A proline in a long loop of the target, a bacterial HotDog ACOT-type domain-containing protein, lay at the middle of a site bordered by an aromatic-rich helix and scattered charges. Against it sat an 83-residue minibinder of two helices and an N-terminal loop. All structures here were modeled, so every effect on binding should be read as a prediction.

Target sequence: MEELDKGKEFKGRTVGHSAIEMAQLMLPHQTNPAGFVHGGELMKLMDNAAGVVAARHSRANPVTAMIEDINFLNPVHVGDLVLVHGKITFTSRSSMEIRIEVEAENLLTGKRLPALTAYYVMVAVSLEGKSVEVPPLIVITEEEERLFNEGLDKYQARKAKSGK

Starting binder: HRRLFGESPEETEREFAENRREFLEAAEEVLRELEEELEENADEYTPEERAAKISRVENNVEKQLAFMEQELRDFRERVRAAR

Structure prediction before any mutation:
């Protein structure tokens, strides 16, 4: 009983609790002369989305530790609506793995194409800059389970490379 | 409020135990909410679908507990090796 409700800020959280969708219309100043959106513009949006997911999950200051498994799928053009989807996929005691998916919608045709996917590894720090524990992730769906298992495998592989 | 990492082996051991307890509490809450949703929408799910949704959460809880126990074992090994 006493143990059940002492730290509501730290209790485990579902994937849906922190998930986000962001949208931005791509403007000419964000493109090269041929009308393709610069990858750096997309990376800023992805970083922002990952930061929101990490902050929602941890309620602490998120810091990007690494980005991996970047897949460039289709170009993004001037005038496209960019949709950035972020969701947490795995947590360790100290880190959060967040899948980012970017779509581009052509506003004249309504066609949506996947543009980019990546995984962000985020850590949480206090206002004083010290590492804080990350609340555990509660997985509900079959897809969430699969992504958690993939995240666990990647985490363990990274730990093995750094040595025990 | 937010829990900083412990500074001693003894404090870290207590943190592992507390994290395990808090995880189980949150998992029970999620399972209660899931069961409530399944009951409120009972005509949308077969008994097999209901059982599968509940079992998936339970299986993930067991896997996460095993992961936490492995992290604790790894911590204990690092403490032993530092001596």
């Amino acid at each position: 009983m006493e143990e059940l409700d002492k730290g509501k800020e730290f209790k485990g959280r579902t994937v849906g609790h922190s998930a986000i969708e962001m949208a931005q219309l791509m403007l000419p100043h964000q493109t090269n002369p041929a009308g393709f959106v610069h990858g750096g513009e997309l990376m800023k949006l992805m970083d922002n989305a990952a930061g929101v997911v990490a902050a929602r999950h941890s309620r602490a200051n998120p810091v990007t530790a690494m980005i991996e498994d970047i897949n460039f799928l289709n170009p993004v053009h001037v005038g496209d609506l960019v949709l950035v989807h972020g969701k947490i996929t795995f947590t360790s005691r100290s880190s959060m793995e967040i899948r980012i998916e970017v779509e581009a919608e052509n506003l004249l045709t309504g066609k949506r194409l996947p543009a980019l996917t990546a995984y962000y590894v985020m850590v949480a720090v206090s206002l004083e800059g010290k590492s804080v524990e990350v609340p555990p992730l509660i997985v509900i769906t079959e897809e969430e389970e699969r992504l958690f298992n993939e995240g666990l495998d990647k985490y363990q592989a990274r730990k093995a490379k750094s040595g025990k | 409020h937010r829990r900083l990492f412990g500074e001693s082996p003894e404090e870290t051991e207590r943190e592992f135990a507390e994290n395990r307890r808090e995880f189980l509490e949150a998992a029970e809450e999620v399972l209660r909410e899931l069961e409530e949703e399944l009951e409120e929408n009972a005509d949308e799910y077969t008994p097999e679908e209901r059982a599968a949704k509940i079992s998936r959460v339970e299986n993930n809880v067991e896997k996460q507990l095993a992961f936490m126990e492995q992290e604790l074992r790894d911590f204990r090994e690092r403490v032993r090796a530092a001596r």

Each variant was built on the best design so far, called the reference, and compared with it. Substitutions always belong to the binder, and their contact partners to the target.

The first variant carried Q64Y in helix 2, where the glutamine had hydrogen-bonded to the backbone of L137 and rested against F148. Predicted binding was greatly improved, and this became the reference. The pose shifted, with the tyrosine lying against P136 and F148 and hydrogen-bonding to the backbone and side chain of T91. A ring tipped with a hydroxyl probably suited this partly greasy, partly polar spot.

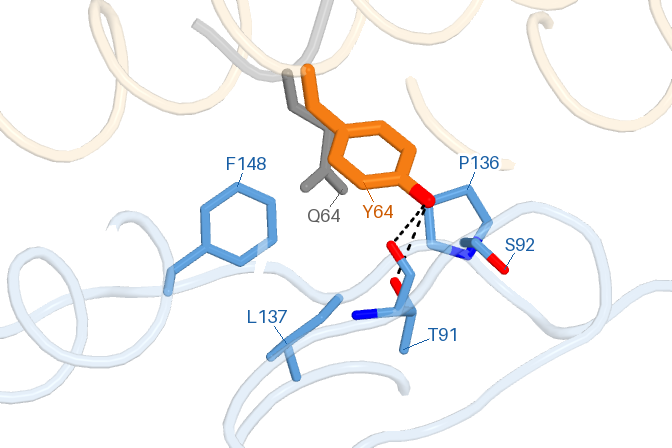
Q64Y beside T91, P136, L137 and F148, with the old side chain gray, the new one orange and target residues blue. Each close-up shows one of several predicted models, with close polar atoms joined by dashes; the text goes by what most predictions agree on, which may be fewer bonds.

Y64P replaced that tyrosine, the partner of T91, P136 and F148. The predicted effect was strongly negative, and no reliable pose emerged. Proline lacks both ring reach and hydroxyl, and may also have distorted the helix.

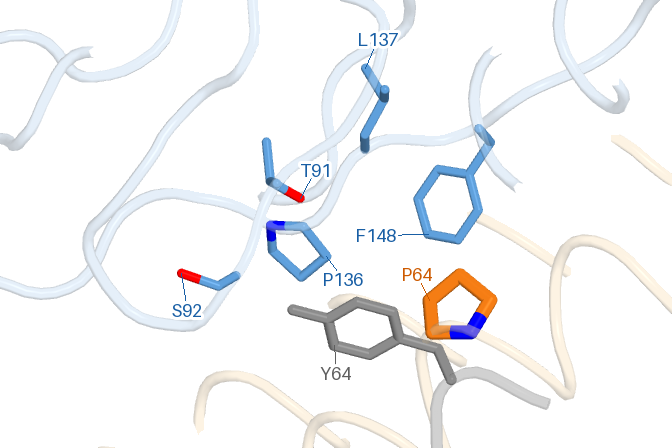
Y64P near the target's T91, P136 and F148.

R78V, late in helix 2, changed an arginine with no lasting target contact in the reference. Predicted binding improved, and the substitution was kept. Valine made no lasting contact either, so direct interactions did not explain the gain. Relief of repulsion is possible, since the arginine had been near K159 in the starting design.

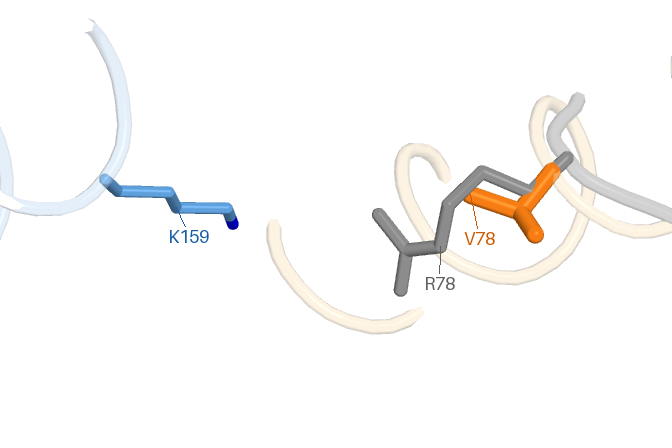
R78V and the target's K159.

E71R reversed the charge of a helix 2 glutamate that leaned on Y155, hydrogen-bonded to it and formed a salt bridge with K159. Predicted binding was sharply reduced. The complex could not be modeled with confidence, plausibly because attraction to K159 had become repulsion.

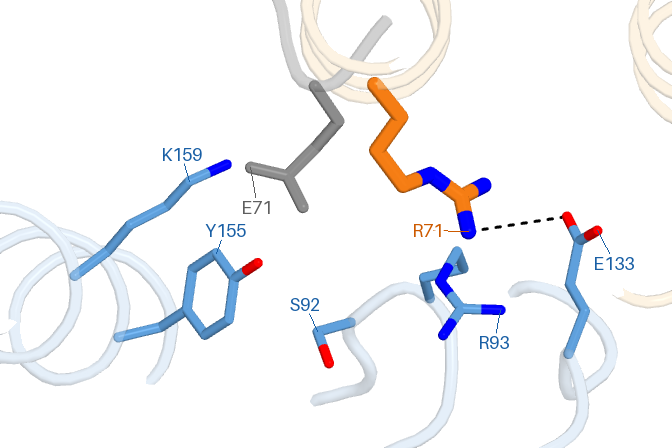
E71R with the target's R93, Y155 and K159.

N60R lengthened a helix 2 residue nestled against V139 and E145. The predicted effect was very negative, leaving no dependable pose. Although arginine might have paired with E145, its bulk may not have fitted.

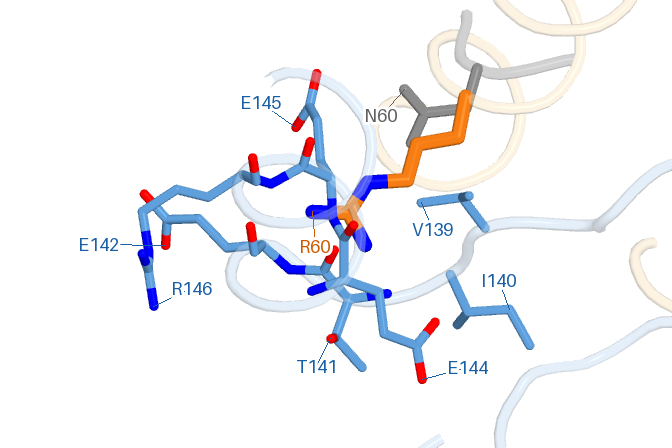
N60R laid onto the earlier pose, near V139, E142 and E145.

R3V altered the N-terminal loop where its backbone hydrogen-bonded to that of E133. Predicted binding was reduced. The pose moved and valine held no steady contact. Because valine retains the same backbone groups, arginine may have helped position the loop through its charge, having paired with E133 in the starting design.

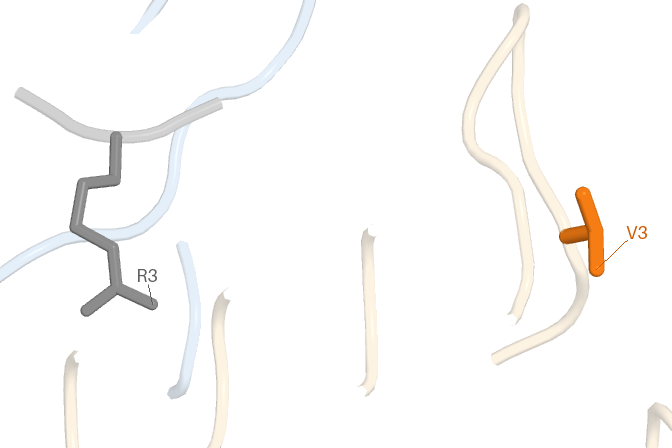
R3V, with the old binder laid onto the new pose and no target residue close enough to draw.

In helix 1, E22T replaced a glutamate salt-bridged to R13. Predicted binding was essentially unchanged, and the reference stayed. Threonine hydrogen-bonded to the same arginine, apparently a fair exchange.

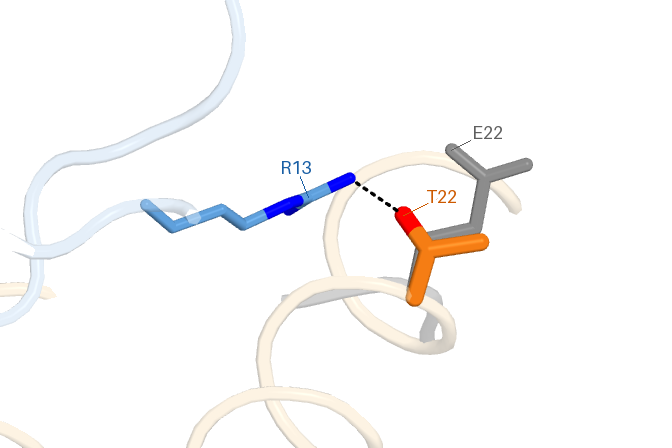
E22T beside the target's R13.

The next variant combined A26L, Y64H and D74E. The binder's A26 had grazed I138, its Y64 had engaged T91, P136 and F148, and its D74 had paired with K159. Together they had a strongly negative predicted effect, with no trustworthy pose. Histidine's shorter reach toward T91 is a likely cause, though the substitutions were not separated.

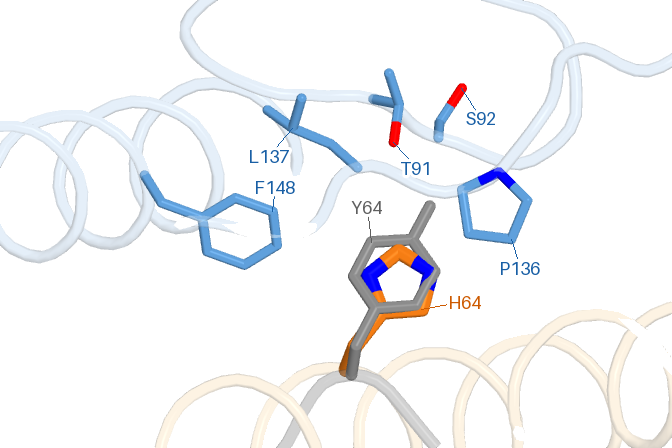
Y64H near the target's T91, P136 and F148.

Y64Q restored the original glutamine in place of the ring spanning T91, P136 and F148. Predicted binding was greatly reduced. Glutamine touched only F148, and the binder's E71 no longer rested on Y155, suggesting that tyrosine also helped seat the helix farther along.

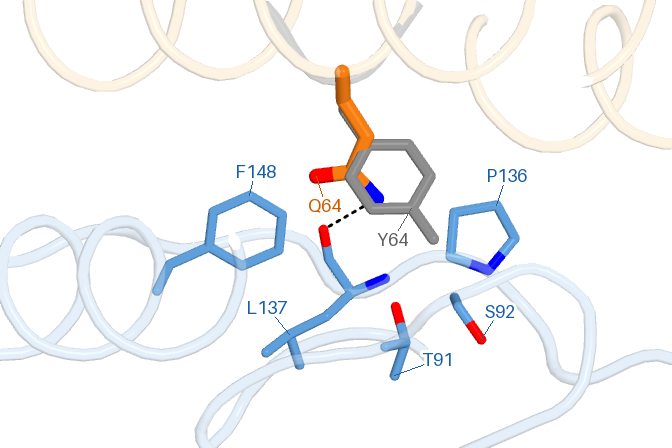
Y64Q among the target's T91, P136, L137 and F148.

E22Y put an aromatic ring in place of the glutamate paired with R13. The predicted effect was negative. Tyrosine lay against K8 instead. Since threonine had been tolerated, the likely cost was losing a polar link to R13, rather than the charge itself.

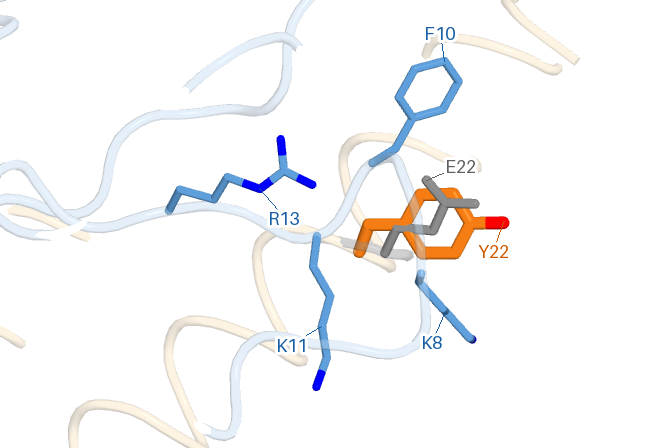
E22Y with the target's K8, F10, K11 and R13.

E15Q, N19T and E77A came together. In helix 1, E15 had sat near the like-charged E133, and N19 had only brushed R13, E133 and P136; E77 in helix 2 had no steady partner. Predicted binding was improved, and all three entered the reference. Q15 hydrogen-bonded to R93 and lay against E133, T19 rested on P136, and A77 had no partner, while the binder's M68 lost touch with P136. Less repulsion and a snugger fit may both have helped, but no single substitution can be credited.

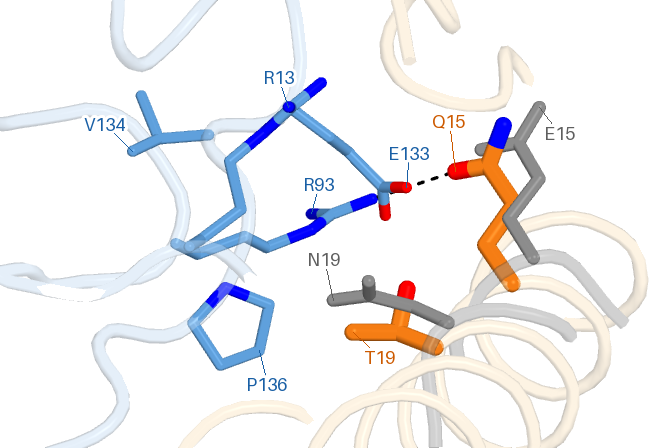
N19T and E15Q with the target's R13, R93, E133 and P136.

L34T changed a helix 1 leucine that had no persistent target contact. This left predicted binding about the same, and it was not retained. Threonine also found no partner, as expected outside the interface.

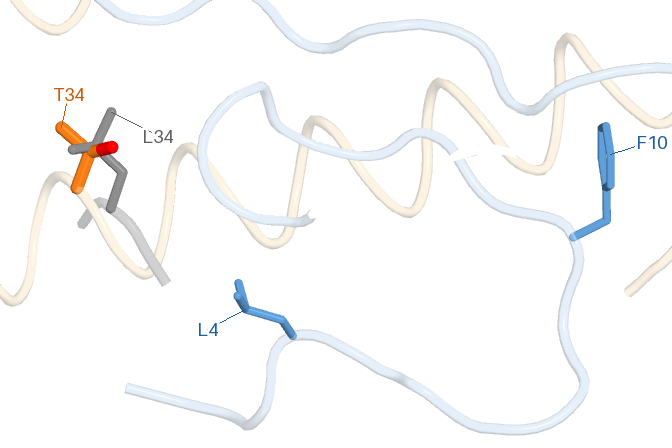
L34T with the target's L4 and F10.

Y64L offered an aliphatic side chain where tyrosine had met T91, P136 and F148. A large reduction in predicted binding followed, and the pose became uncertain. Hydrophobicity alone seemed insufficient.

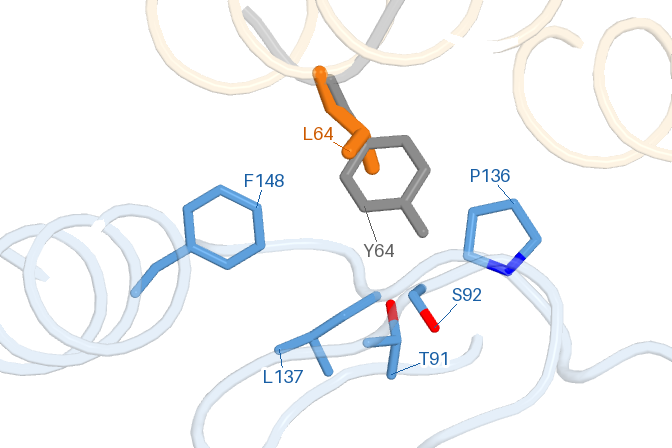
Y64L laid onto the earlier pose, near T91, P136 and F148.

Q15L removed the amide that bonded to R93 and lay against E133. The predicted effect was neutral, so glutamine stayed. Leucine only skimmed R93, and the binder's loop rearranged: R3 released E133, H1 engaged R59 and A60, and R2 traded A60 for F10. The glutamine's hydrogen bond therefore looked dispensable, or was offset by these changes.

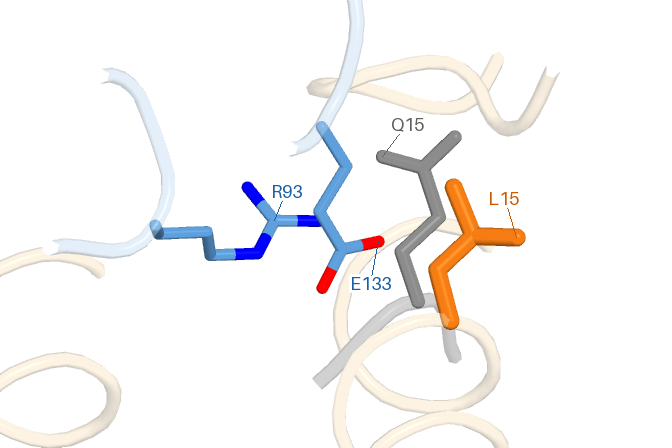
Q15L with the target's R93 and E133.

Another variant joined L4R, E29R and R56D. The binder's L4 had lightly touched S126 and K130 through V132, and its E29 had grazed K11; R56 in helix 2 had lain on T141 and E142 and formed a salt bridge with E145. Predicted binding was severely reduced, with no convincing pose. Aspartate facing target glutamates is one suspect, but either new arginine could also have met repulsion from a lysine.

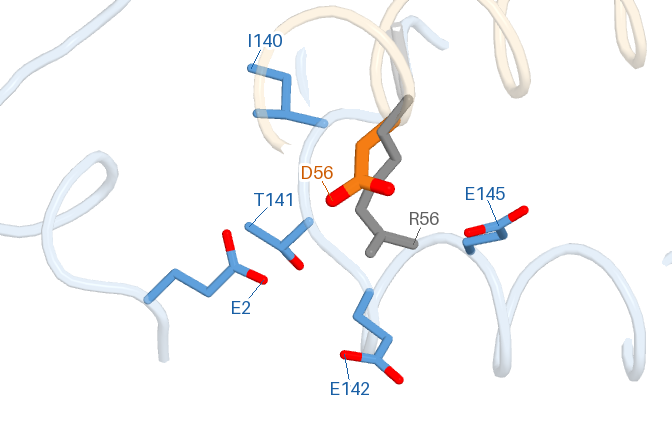
R56D laid onto the earlier pose, near T141, E142 and E145.

E33D, K53Q and R56K were combined, and of the old residues only R56 had steady partners: T141, E142 and E145. The predicted effect was strongly negative, and no pose was reliable. Lysine kept the charge, so arginine's broad guanidinium group may have mattered, although the other substitutions could have disturbed the binder's helices.

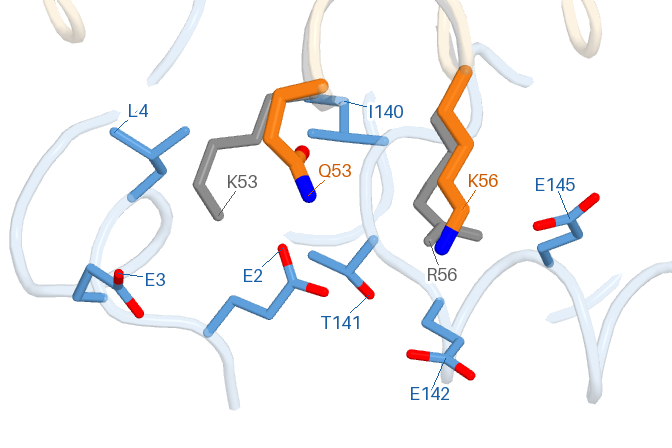
R56K and K53Q laid onto the earlier pose, near I140, T141, E142 and E145.

Y64F removed just the hydroxyl from the residue bonded to T91 and resting on P136 and F148. Predicted binding was greatly reduced, and the model no longer settled on a credible pose. This was the clearest sign that the ring needed its hydrogen bonds to T91.

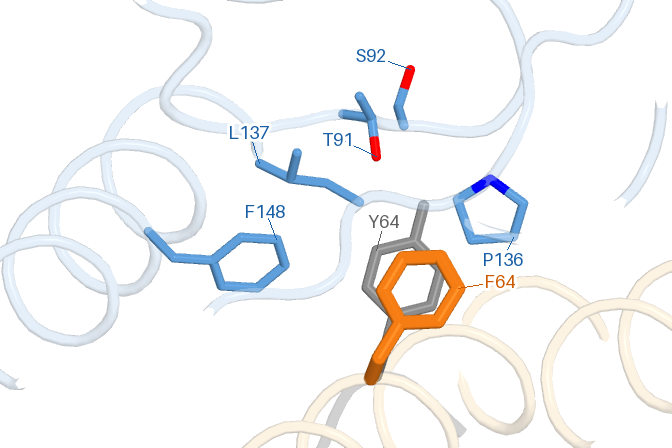
Y64F near the target's T91, P136 and F148.

N60D, E71R and D74W altered helix 2, where N60 had touched V139 and E145, E71 had engaged Y155 and K159, and D74 had also paired with K159. Their joint predicted effect was very negative, without a secure pose. E71R alone had produced a similar outcome and may have sufficed. The variant also stripped K159 of its other acidic partner and placed an aspartate beside E145.

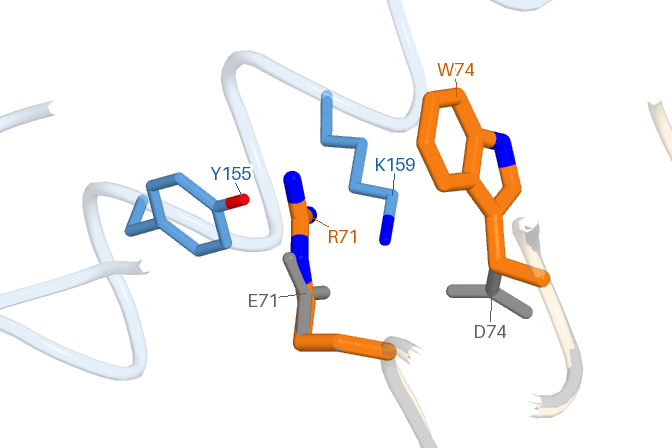
D74W and E71R laid onto the earlier pose, near Y155 and K159.

The best design overall carried E15Q, N19T, Q64Y, E77A and R78V. Its modeled interface was confident, and its predicted binding was greatly improved over the start.

Final binder: HRRLFGESPEETERQFAETRREFLEAAEEVLRELEEELEENADEYTPEERAAKISRVENNVEKYLAFMEQELRDFRAVVRAAR

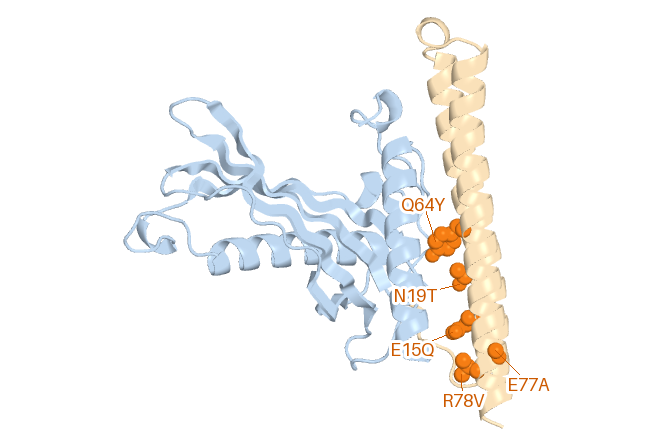
The final complex, with the target pale blue, the binder pale orange and side chains that differ from the start as orange spheres.

The predictions favored, above all, tyrosine at binder position 64, with its ring against P136 and F148 and its hydroxyl available to T91. Around it, the models placed the binder's F23, V30 and V57 on the hydrophobic stretch from P136 to I140, F67 against F90, L152 and Y155, and F5 and F16 against R93, though none of these was varied.

At the edges, the predictions favored glutamate at binder position 71 facing Y155 and K159, arginine at 3 by E133, the compact asparagine at 60, and a side chain at 22 able to bond with R13. Evidence from combined substitutions also pointed, less firmly, to arginine at 56 facing E145, aspartate at 74, an uncharged residue at 15 and threonine at 19. They argued against any tested replacement of Y64, positive charge near K159, and bulky residues such as arginine at 60 or tyrosine at 22.